The target is a universal stress protein from an Actinomycetes bacterium.

Target sequence: MTTTLETGKRGTVSEIIVGIDGSKSSIEAASWAYAEAALRGSDLRLLCVFQSPAVWLGMGEALGSVSSATVSGEELTNYATETIESVLATITQKLNVNVIKDAQQGHPGDVLVNRSRDADLLVLGSKGHSDVGSILVGSVVMHCVHHASCPVVVIPHHKK

Starting nanobody, numbered sequentially along its chain: QVQLVESGGGLVQAGGSLRLSCAASGLTIPPLLMGWFRQAPGKEREFVAAIFRDGKALYADSVKGRFTISRDNSKNTQYLQMNSLKPEDTAVYYCAAAPGFMGLGPSDFDYWGQGTQVTVSS

Co-folded model of the target and the binder:
Amino acid sequence: MTTTLETGKRGTVSEIIVGIDGSKSSIEAASWAYAEAALRGSDLRLLCVFQSPAVWLGMGEALGSVSSATVSGEELTNYATETIESVLATITQKLNVNVIKDAQQGHPGDVLVNRSRDADLLVLGSKGHSDVGSILVGSVVMHCVHHASCPVVVIPHHKK
Amino acid sequence: QVQLVESGGGLVQAGGSLRLSCAASGLTIPPLLMGWFRQAPGKEREFVAAIFRDGKALYADSVKGRFTISRDNSKNTQYLQMNSLKPEDTAVYYCAAAPGFMGLGPSDFDYWGQGTQVTVSS
């Protein structure tokens, strides 16, 4: 929705970004962000970030040696897109929201911070452990909270 | 609650074979990536093999050609067939799973089993 409420950015649609990794936490974050995008009349960008083959090859002592010839960048992009689609499929609400599926290569924290410059809101799920009833904030979330260029919403783990 | 349970470890002579299994429960979506890591005494946990939901497999060079990973998505279970075992394969083997793909380091996997001992005698 390009509205008269957006002073100084004529023709620009506001955008909410949600970070997606396929976890239950990111599913809950995506559901929240979808409803919020509908309320604001914003686009919703489902952003899944995956690491490049060059990064894994540089981690030799921790990972051992893995040949980059076994997985292409195109395959990795497709796996990331599949993750986004799986998360989107869990959203049962039918609201009028323009959804953008975005698979990006790079360090998750850096990519999310960089993309926050063009977003009105960054939504993240917290990463969880088997520690029932607690909310653990992962390193990506902490990086985004410290460095993002827009407000950050952190959706806590679902409690039973 | 997500639980990963390994089985199939044990003692085997060099040149022998073992088949490890890992059953996952409590997952909402079949994980995009399932895999195995191992940790020998005094060493850091290292990547062994991983398999994507579509069956594409990745292997550490040290095990390529000897180990085969597979998965059954209907049971959320993965398997590691280990052939031509060597004493240097002796380690605790950990099952791991990740909902999405971030990389192949230990920090890139969200869920872990308790580990199963594999000992290869010379």
């Amino acid at each position: 929705m390009t509205t008269t409420l957006e002073t100084g950015k004529r023709g620009t649609v506001s955008e909410i970004i949600v970070g997606i990794d396929g976890s239950k936490s990111s599913i809950e974050a995506a559901s929240w962000a979808y409803a919020e995008a509908a309320l604001r009349g914003s686009d919703l960008r489902l952003l899944c970030v995956f690491q490049s083959p060059a990064v894994w090859l540089g981690m030799g002592e921790a990972l051992g040696s893995v040949s980059s010839a076994t997985v292409s960048g195109e395959e990795l992009t497709n796996y990331a897109t599949e993750t986004i689609e799986s998360v989107l499929a869990t959203i049962t609400q039918k609201l009028n929201v323009n959804v953008i599926k975005d698979a990006q290569q790079g360090h998750p924290g850096d990519v999310l911070v960089n993309r926050s410059r063009d977003a009105d809101l960054l939504v993240l799920g917290s990463k969880g452990h088997s520690d029932v009833g607690s909310i653990l904030v992962g390193s990506v979330v902490m990086h985004c909270v410290h460095h993002a260029s827009c407000p950050v919403v952190v959706i806590p783990h679902h409690k039973k | 609650q997500v639980q990963l349970v390994e089985s199939g470890g044990g003692l085997v002579q060099a040149g022998g074979s073992l088949r490890l299994s890992c059953a996952a429960s409590g997952l909402t979506i079949p994980p995009l990536l399932m895999g195995w890591f191992r940790q020998a005494p005094g060493k850091e946990r290292e990547f062994v093999a991983a398999i994507f939901r579509d069956g594409k497999a990745l292997y550490a060079d040290s095990v390529k050609g000897r180990f085969t990973i597979s998965r059954d998505n209907s049971k959320n279970t993965q398997y590691l067939q280990m052939n031509s075992l060597k004493p240097e394969d002796t380690a605790v083997y950990y099952c791991a799973a990740a909902p999405g793909f971030m990389g192949l380091g230990p920090s890139d996997f969200d869920y872990w089993g308790q580990g199963t001992q594999v000992t290869v005698s010379s």

All structures and outcomes here are computed predictions, untested by experiment.

Problem. In the binder's CDR3, P99 rests against the target's G22 and S23, and F101 against its W56 and L76. How does P99N/F101R compare with the starting design, the first incumbent?

Solution. It ranks far lower, and the model finds no reliable placement for it. A charge among hydrophobic side chains is probably costly, though losing the rigid proline may also matter.

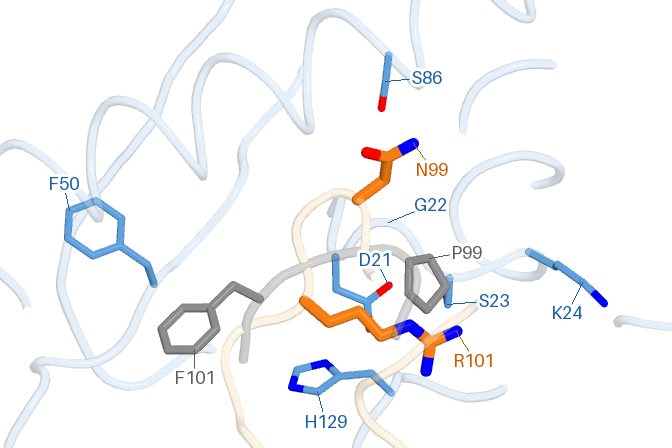
P99N/F101R near target G22, S23 and F50, with old side chains gray, new ones orange and target residues blue. Each close-up shows one of several predicted models, with close polar atoms joined by dashes; a bond that most other predictions lack is treated as absent in the text.

Problem. CDR3's G100 makes a backbone hydrogen bond with target D21, while L104 contacts target W56, L63 and V66. What does G100D/L104I do?

Solution. The modelled interface deteriorates and the binder moves. D100 lies against target D21 and H129, and I104 has no lasting contact. Repulsion between the aspartates and a poorer fit of the branched isoleucine are both plausible.

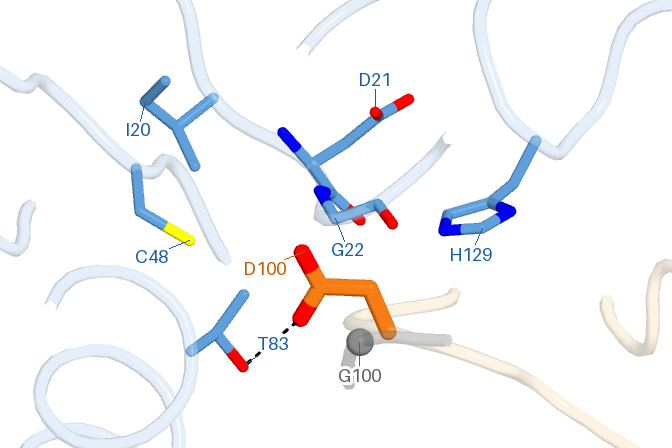
G100D beside target D21, G22 and H129.

Problem. D54, in CDR2, touches and hydrogen-bonds to the target's helical Y79, and binder F101 meets target W56 and L76. How does D54V/F101E fare?

Solution. It is far inferior by the score, with no dependable pose. Valine cannot form the side-chain hydrogen bond, and glutamate brings charge to a hydrophobic patch, so either could be responsible.

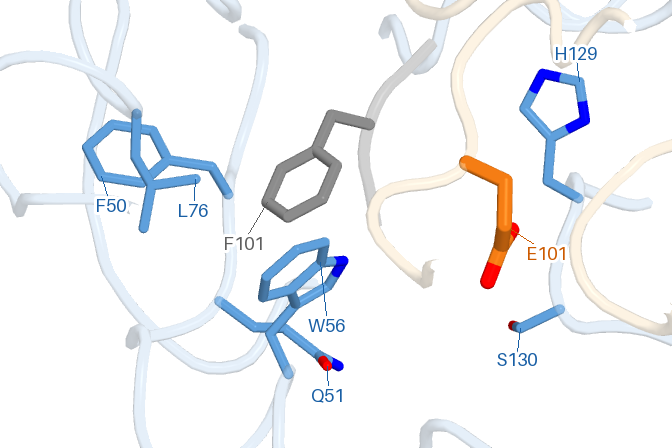
F101E among target F50, W56 and L76.

Problem. D54V/G105M replaces the same partner of target Y79, along with a CDR3 glycine that grazes target L63. What follows?

Solution. The variant is predicted to diminish binding sharply, and its placement is uncertain. Besides the forfeited hydrogen bond, methionine may constrain a loop that relies on glycine's flexibility.

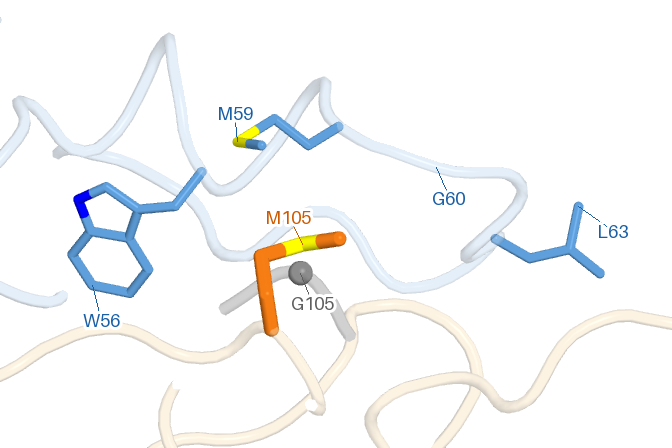
G105M near target W56, M59 and L63.

Problem. CDR2's L58 lies against T70 and V71 in a target loop, and D54 bonds to target Y79. Where does D54S/L58F rank?

Solution. It ranks lower, again without a trustworthy pose. Serine may be too short to replace aspartate, or phenylalanine too bulky beside the loop.

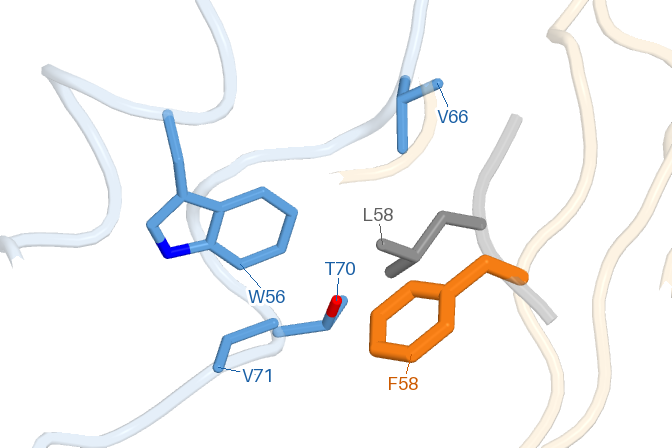
L58F near target V66, T70 and V71.

Problem. In CDR3, A98 has no lasting target contact, and D110 sits near the target's likewise negative D21. What is the effect of A98S/D110Q?

Solution. The modelled interface improves, and this variant becomes the incumbent. Q110 lies against target S23 and H129, and S98 brushes H129. Binder L32 gains target E82 and binder F101 gains F50 and Y79, while contacts with target S86 and P108 are lost. Relief of charge repulsion is a likely contributor, though the edits are not separated.

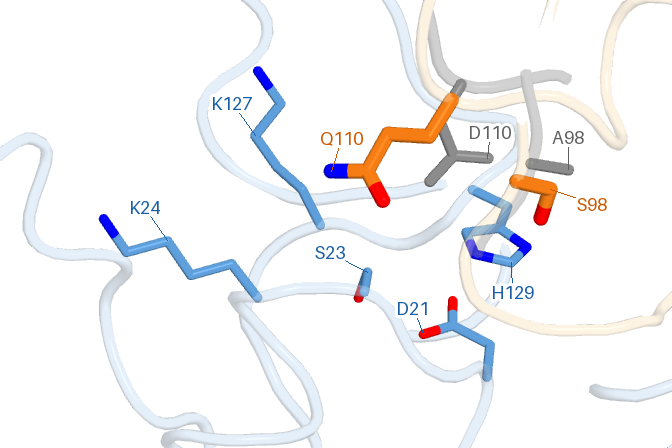
A98S/D110Q near target D21, S23 and H129.

Problem. The binder's G105 makes only a glancing contact with target L63. How does G105D alone perform?

Solution. It is expected to reduce affinity. D105 finds no steady partner, the binder is displaced, and its L32 loses target E82. As with methionine, a side chain here may disturb the loop's shape.

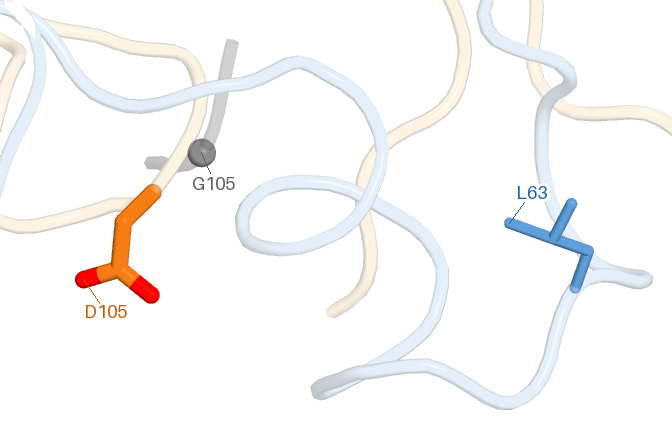
G105D near target L63.

Problem. Binder D54 bonds to target Y79, and binder L104 rests on target W56. What happens with D54G/L104W?

Solution. The variant is inferior by the score. W104 still meets W56, but G54 only skims Y79. The binder resettles, gaining CDR1 contacts with target G22, I27 and S86 while losing, among others, F101's backbone bond to target T83. The larger ring apparently does not compensate for the missing aspartate, and may itself be a burden.

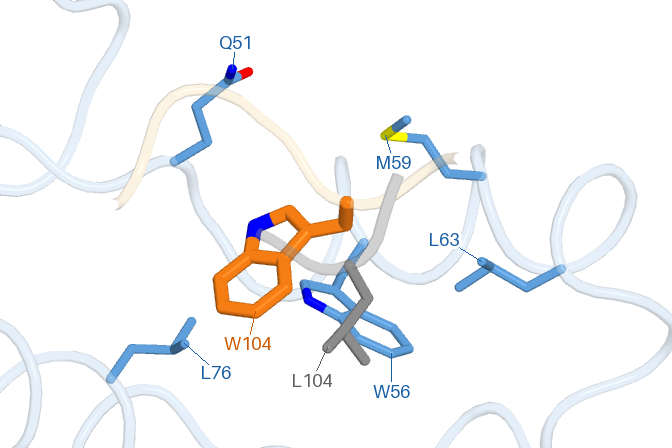
L104W near target W56, L63 and L76.

Problem. CDR1's L32 contacts target Y79 and E82, and CDR3's S98 lightly touches target H129. How does L32Y/S98N compare?

Solution. It ranks far lower and cannot be placed reliably. Both side chains grow, so crowding is possible, but no contacts are available to confirm it.

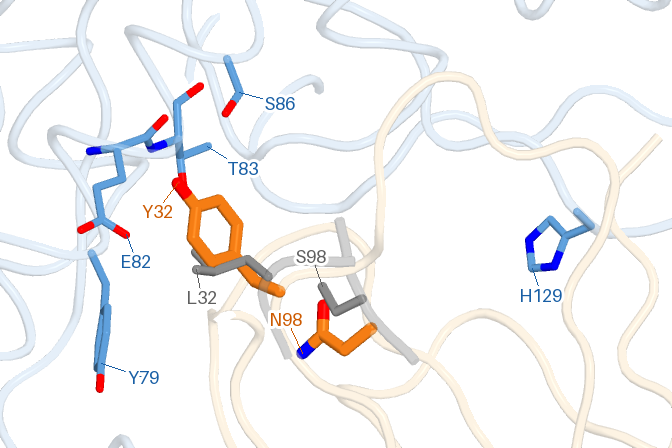
L32Y/S98N with target Y79, E82 and H129.

Problem. In CDR3, P106 touches target A62, and S107 lies against target S130, sharing a backbone hydrogen bond. What comes of P106Q/S107G?

Solution. Binding is predicted to diminish. Neither new residue holds a contact, and as the binder moves, its D61 and M102 lose hydrogen bonds to target S65 and Q51. Removing proline and adding glycine probably loosens the loop.

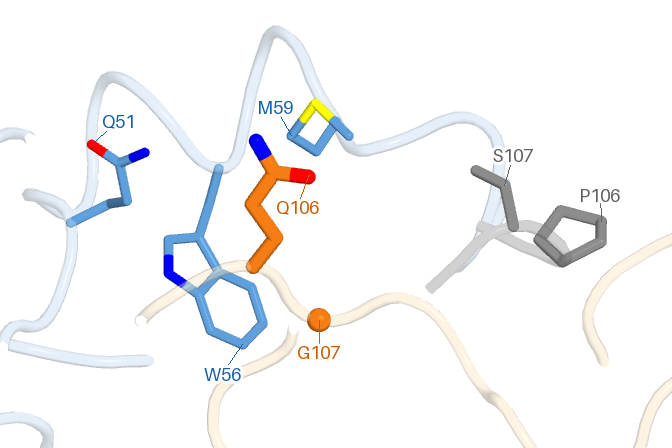
P106Q/S107G near target Q51, W56 and M59, with the earlier binder superimposed.

Problem. In CDR1, I29 grazes target S86, while L32 meets target Y79 and E82. How does I29N/L32F do?

Solution. The modelled interface deteriorates greatly. F32 keeps both neighbours, but N29 has none. Binder R53 loses its salt bridge to target E82, and binder D61 a bond to S65. An aromatic ring at 32 may crowd the E82 region, as tyrosine might have, though the polar N29 could share the blame.

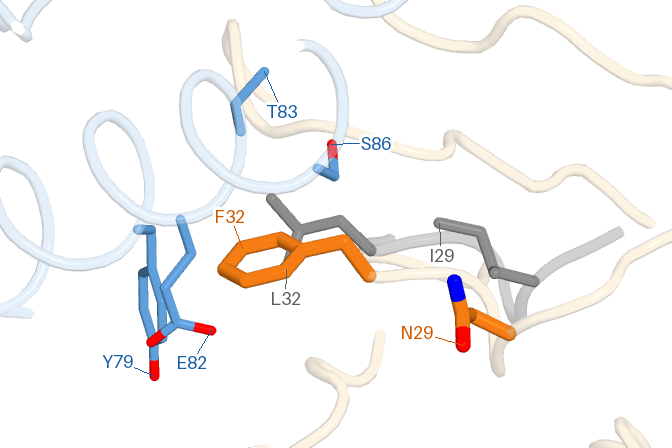
I29N/L32F near target Y79, E82 and S86.

Problem. Binder L58 now only brushes target T70 and V71, and CDR3's F109 has no regular target contact. What does L58I/F109S yield?

Solution. It ranks lower. I58 skims only V71, and S109 stays clear of the target. The repositioned binder gains contacts with target V71 and V140, but its D61 lets go of S65 and its L32 of E82. F109 may support CDR3 from within, which target contacts would not reveal.

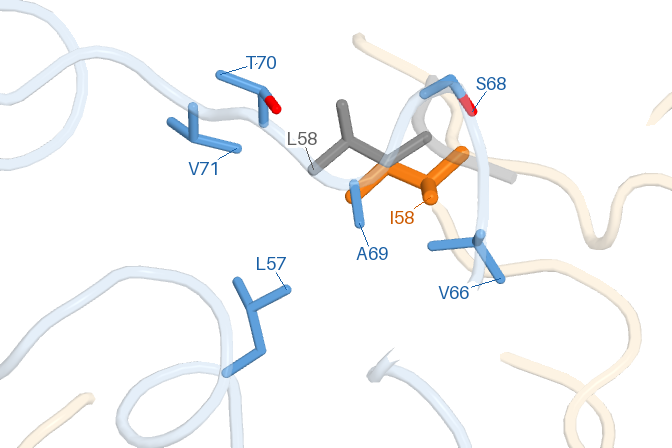
L58I near target V66, T70 and V71.

Problem. CDR2's K56 forms a salt bridge with target E75, bonds to the backbone of T70 and touches V71. Nearby binder L58 lightly meets T70 and V71. What is the result of K56E/L58G?

Solution. Affinity is expected to fall, and the binder adopts a different pose. E56 just reaches target T70, while G58 grazes L63 and V66. Reversing the charge opposite E75 is a likely cause, although leucine's bulk is lost too.

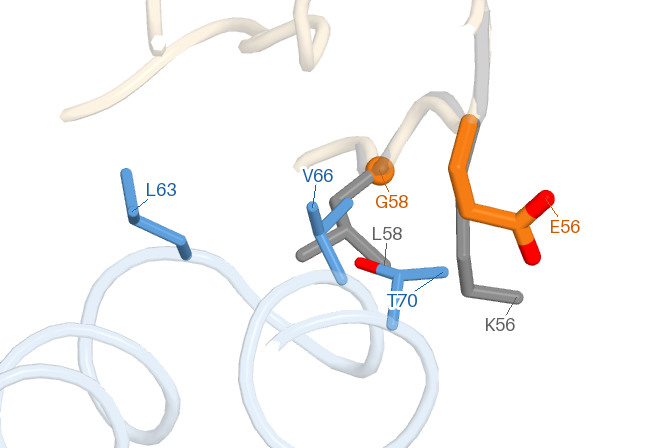
K56E/L58G near target L63, V66 and T70, with the earlier binder superimposed.

Problem. CDR2's F52 rests against target Y79. What does adding a hydroxyl through F52Y do?

Solution. The variant is far inferior by the score. Y52 still contacts Y79, but the binder slips, losing contacts with target E82 and D21 and the bond to T83, while gaining S86. This lone edit suggests there is no room or bonding partner for the hydroxyl.

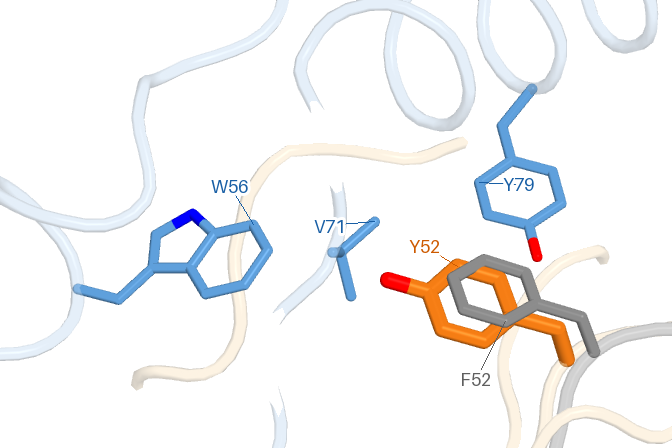
F52Y among target W56, V71 and Y79.

Problem. The binder's Q110 lies against target S23 and H129. How does Q110H fare?

Solution. It is predicted to boost binding and becomes the incumbent. H110 has the same two neighbours, so the contacts do not explain the gain. Its flat ring may simply fit them better.

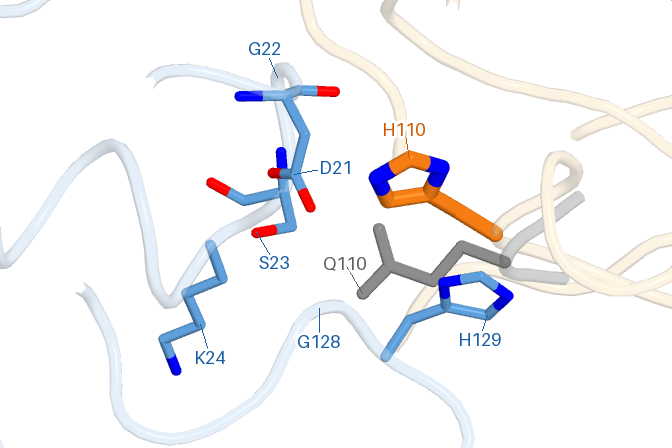
Q110H near target D21, S23 and H129.

Problem. Binder F101 contacts target F50, W56, L76 and Y79, with a backbone bond to T83, and binder H110 meets S23 and H129. Where does F101P/H110Q rank?

Solution. It ranks higher and takes over as incumbent. P101 sits against target Y79 and A80, its backbone bonding to W56, and Q110 keeps the same neighbours. CDR1 gains target I27, S86 and T90, while contacts with E82, V71 and Q51 lapse. Since glutamine trailed histidine before, proline probably supplies the gain, perhaps by stiffening CDR3 while staying nonpolar, unlike arginine or glutamate.

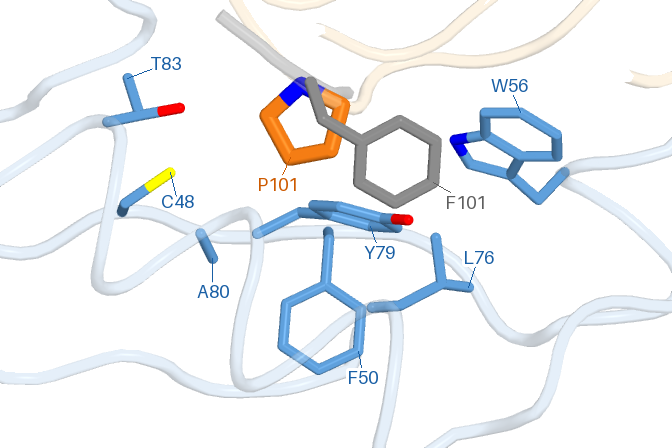
F101P among target W56, Y79 and A80.

Problem. CDR2's R53 forms a salt bridge with target E82 and a hydrogen bond with S86, and D54 bonds to target Y79. What does R53P/D54L change?

Solution. The modelled interface deteriorates. P53 scarcely reaches E82, L54 has no stable contact, and binder Q110 loses target H129. Stripping both polar anchors from this helix is the likely reason.

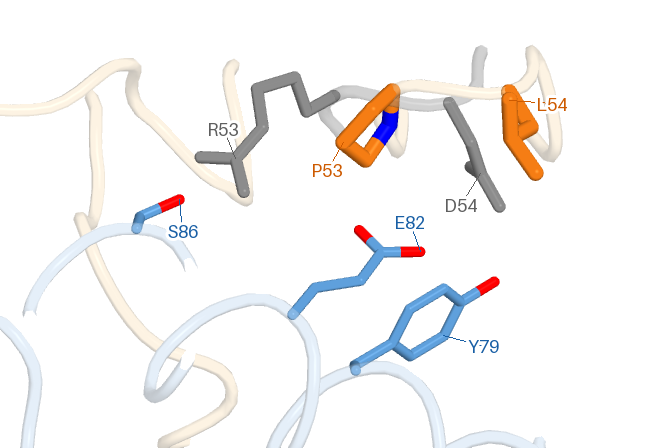
R53P/D54L facing target Y79, E82 and S86.

Problem. CDR1's T28 touches target T90, and binder R53 engages target E82 and S86. How does T28P/R53K compare?

Solution. It is superior by the score and becomes the incumbent. P28 rests against target I27, and K53 keeps the E82 salt bridge without the bond to S86. Positive charge seems sufficient at 53, and proline may steady CDR1, but neither edit can be credited alone.

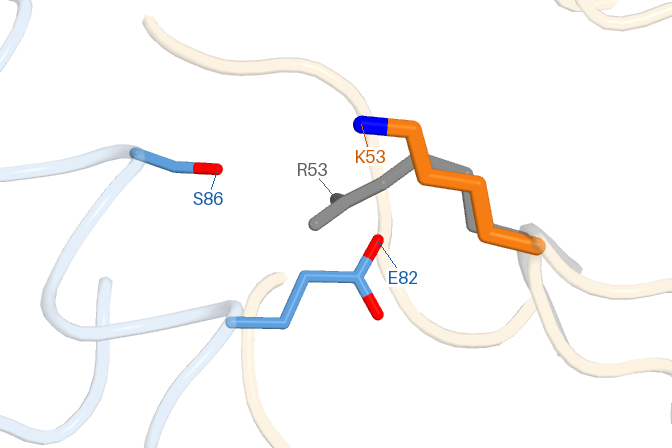
R53K facing target E82 and S86.

This last variant is the best overall. It carries T28P/R53K/A98S/F101P/D110Q, ranks far above the start and has a confidently predicted interface.

Final sequence: QVQLVESGGGLVQAGGSLRLSCAASGLPIPPLLMGWFRQAPGKEREFVAAIFKDGKALYADSVKGRFTISRDNSKNTQYLQMNSLKPEDTAVYYCAASPGPMGLGPSDFQYWGQGTQVTVSS

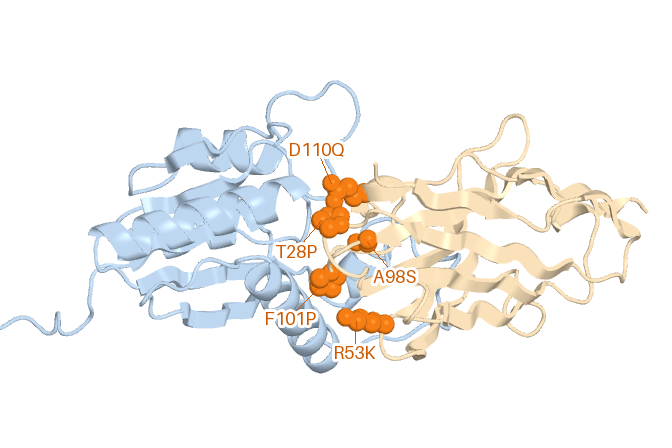
The final complex, with the target pale blue, the binder pale orange and the changed side chains as orange spheres.

The predictions favor a binder that surrounds the target's Y79 and W56 with nonpolar side chains: leucine at 32, 58 and 104, phenylalanine at 52, and proline at 101. Polar anchors flank this core. A positive residue at 53 pairs with target E82, lysine at 56 with E75, and aspartate at 54 with Y79, while framework D61 bonds to the target's S65 to S68 loop. P28 and I29 cover target I27. Near target D21 and S23, position 110 does better with glutamine or histidine than with aspartate.

The predictions most directly disfavor a hydroxyl at binder position 52 and aspartate in place of G105. Evidence from paired edits also argues against charge at 101, acid at 56 or 100, aromatic rings at 32, replacing D54, and loosening CDR3 at 106 and 107.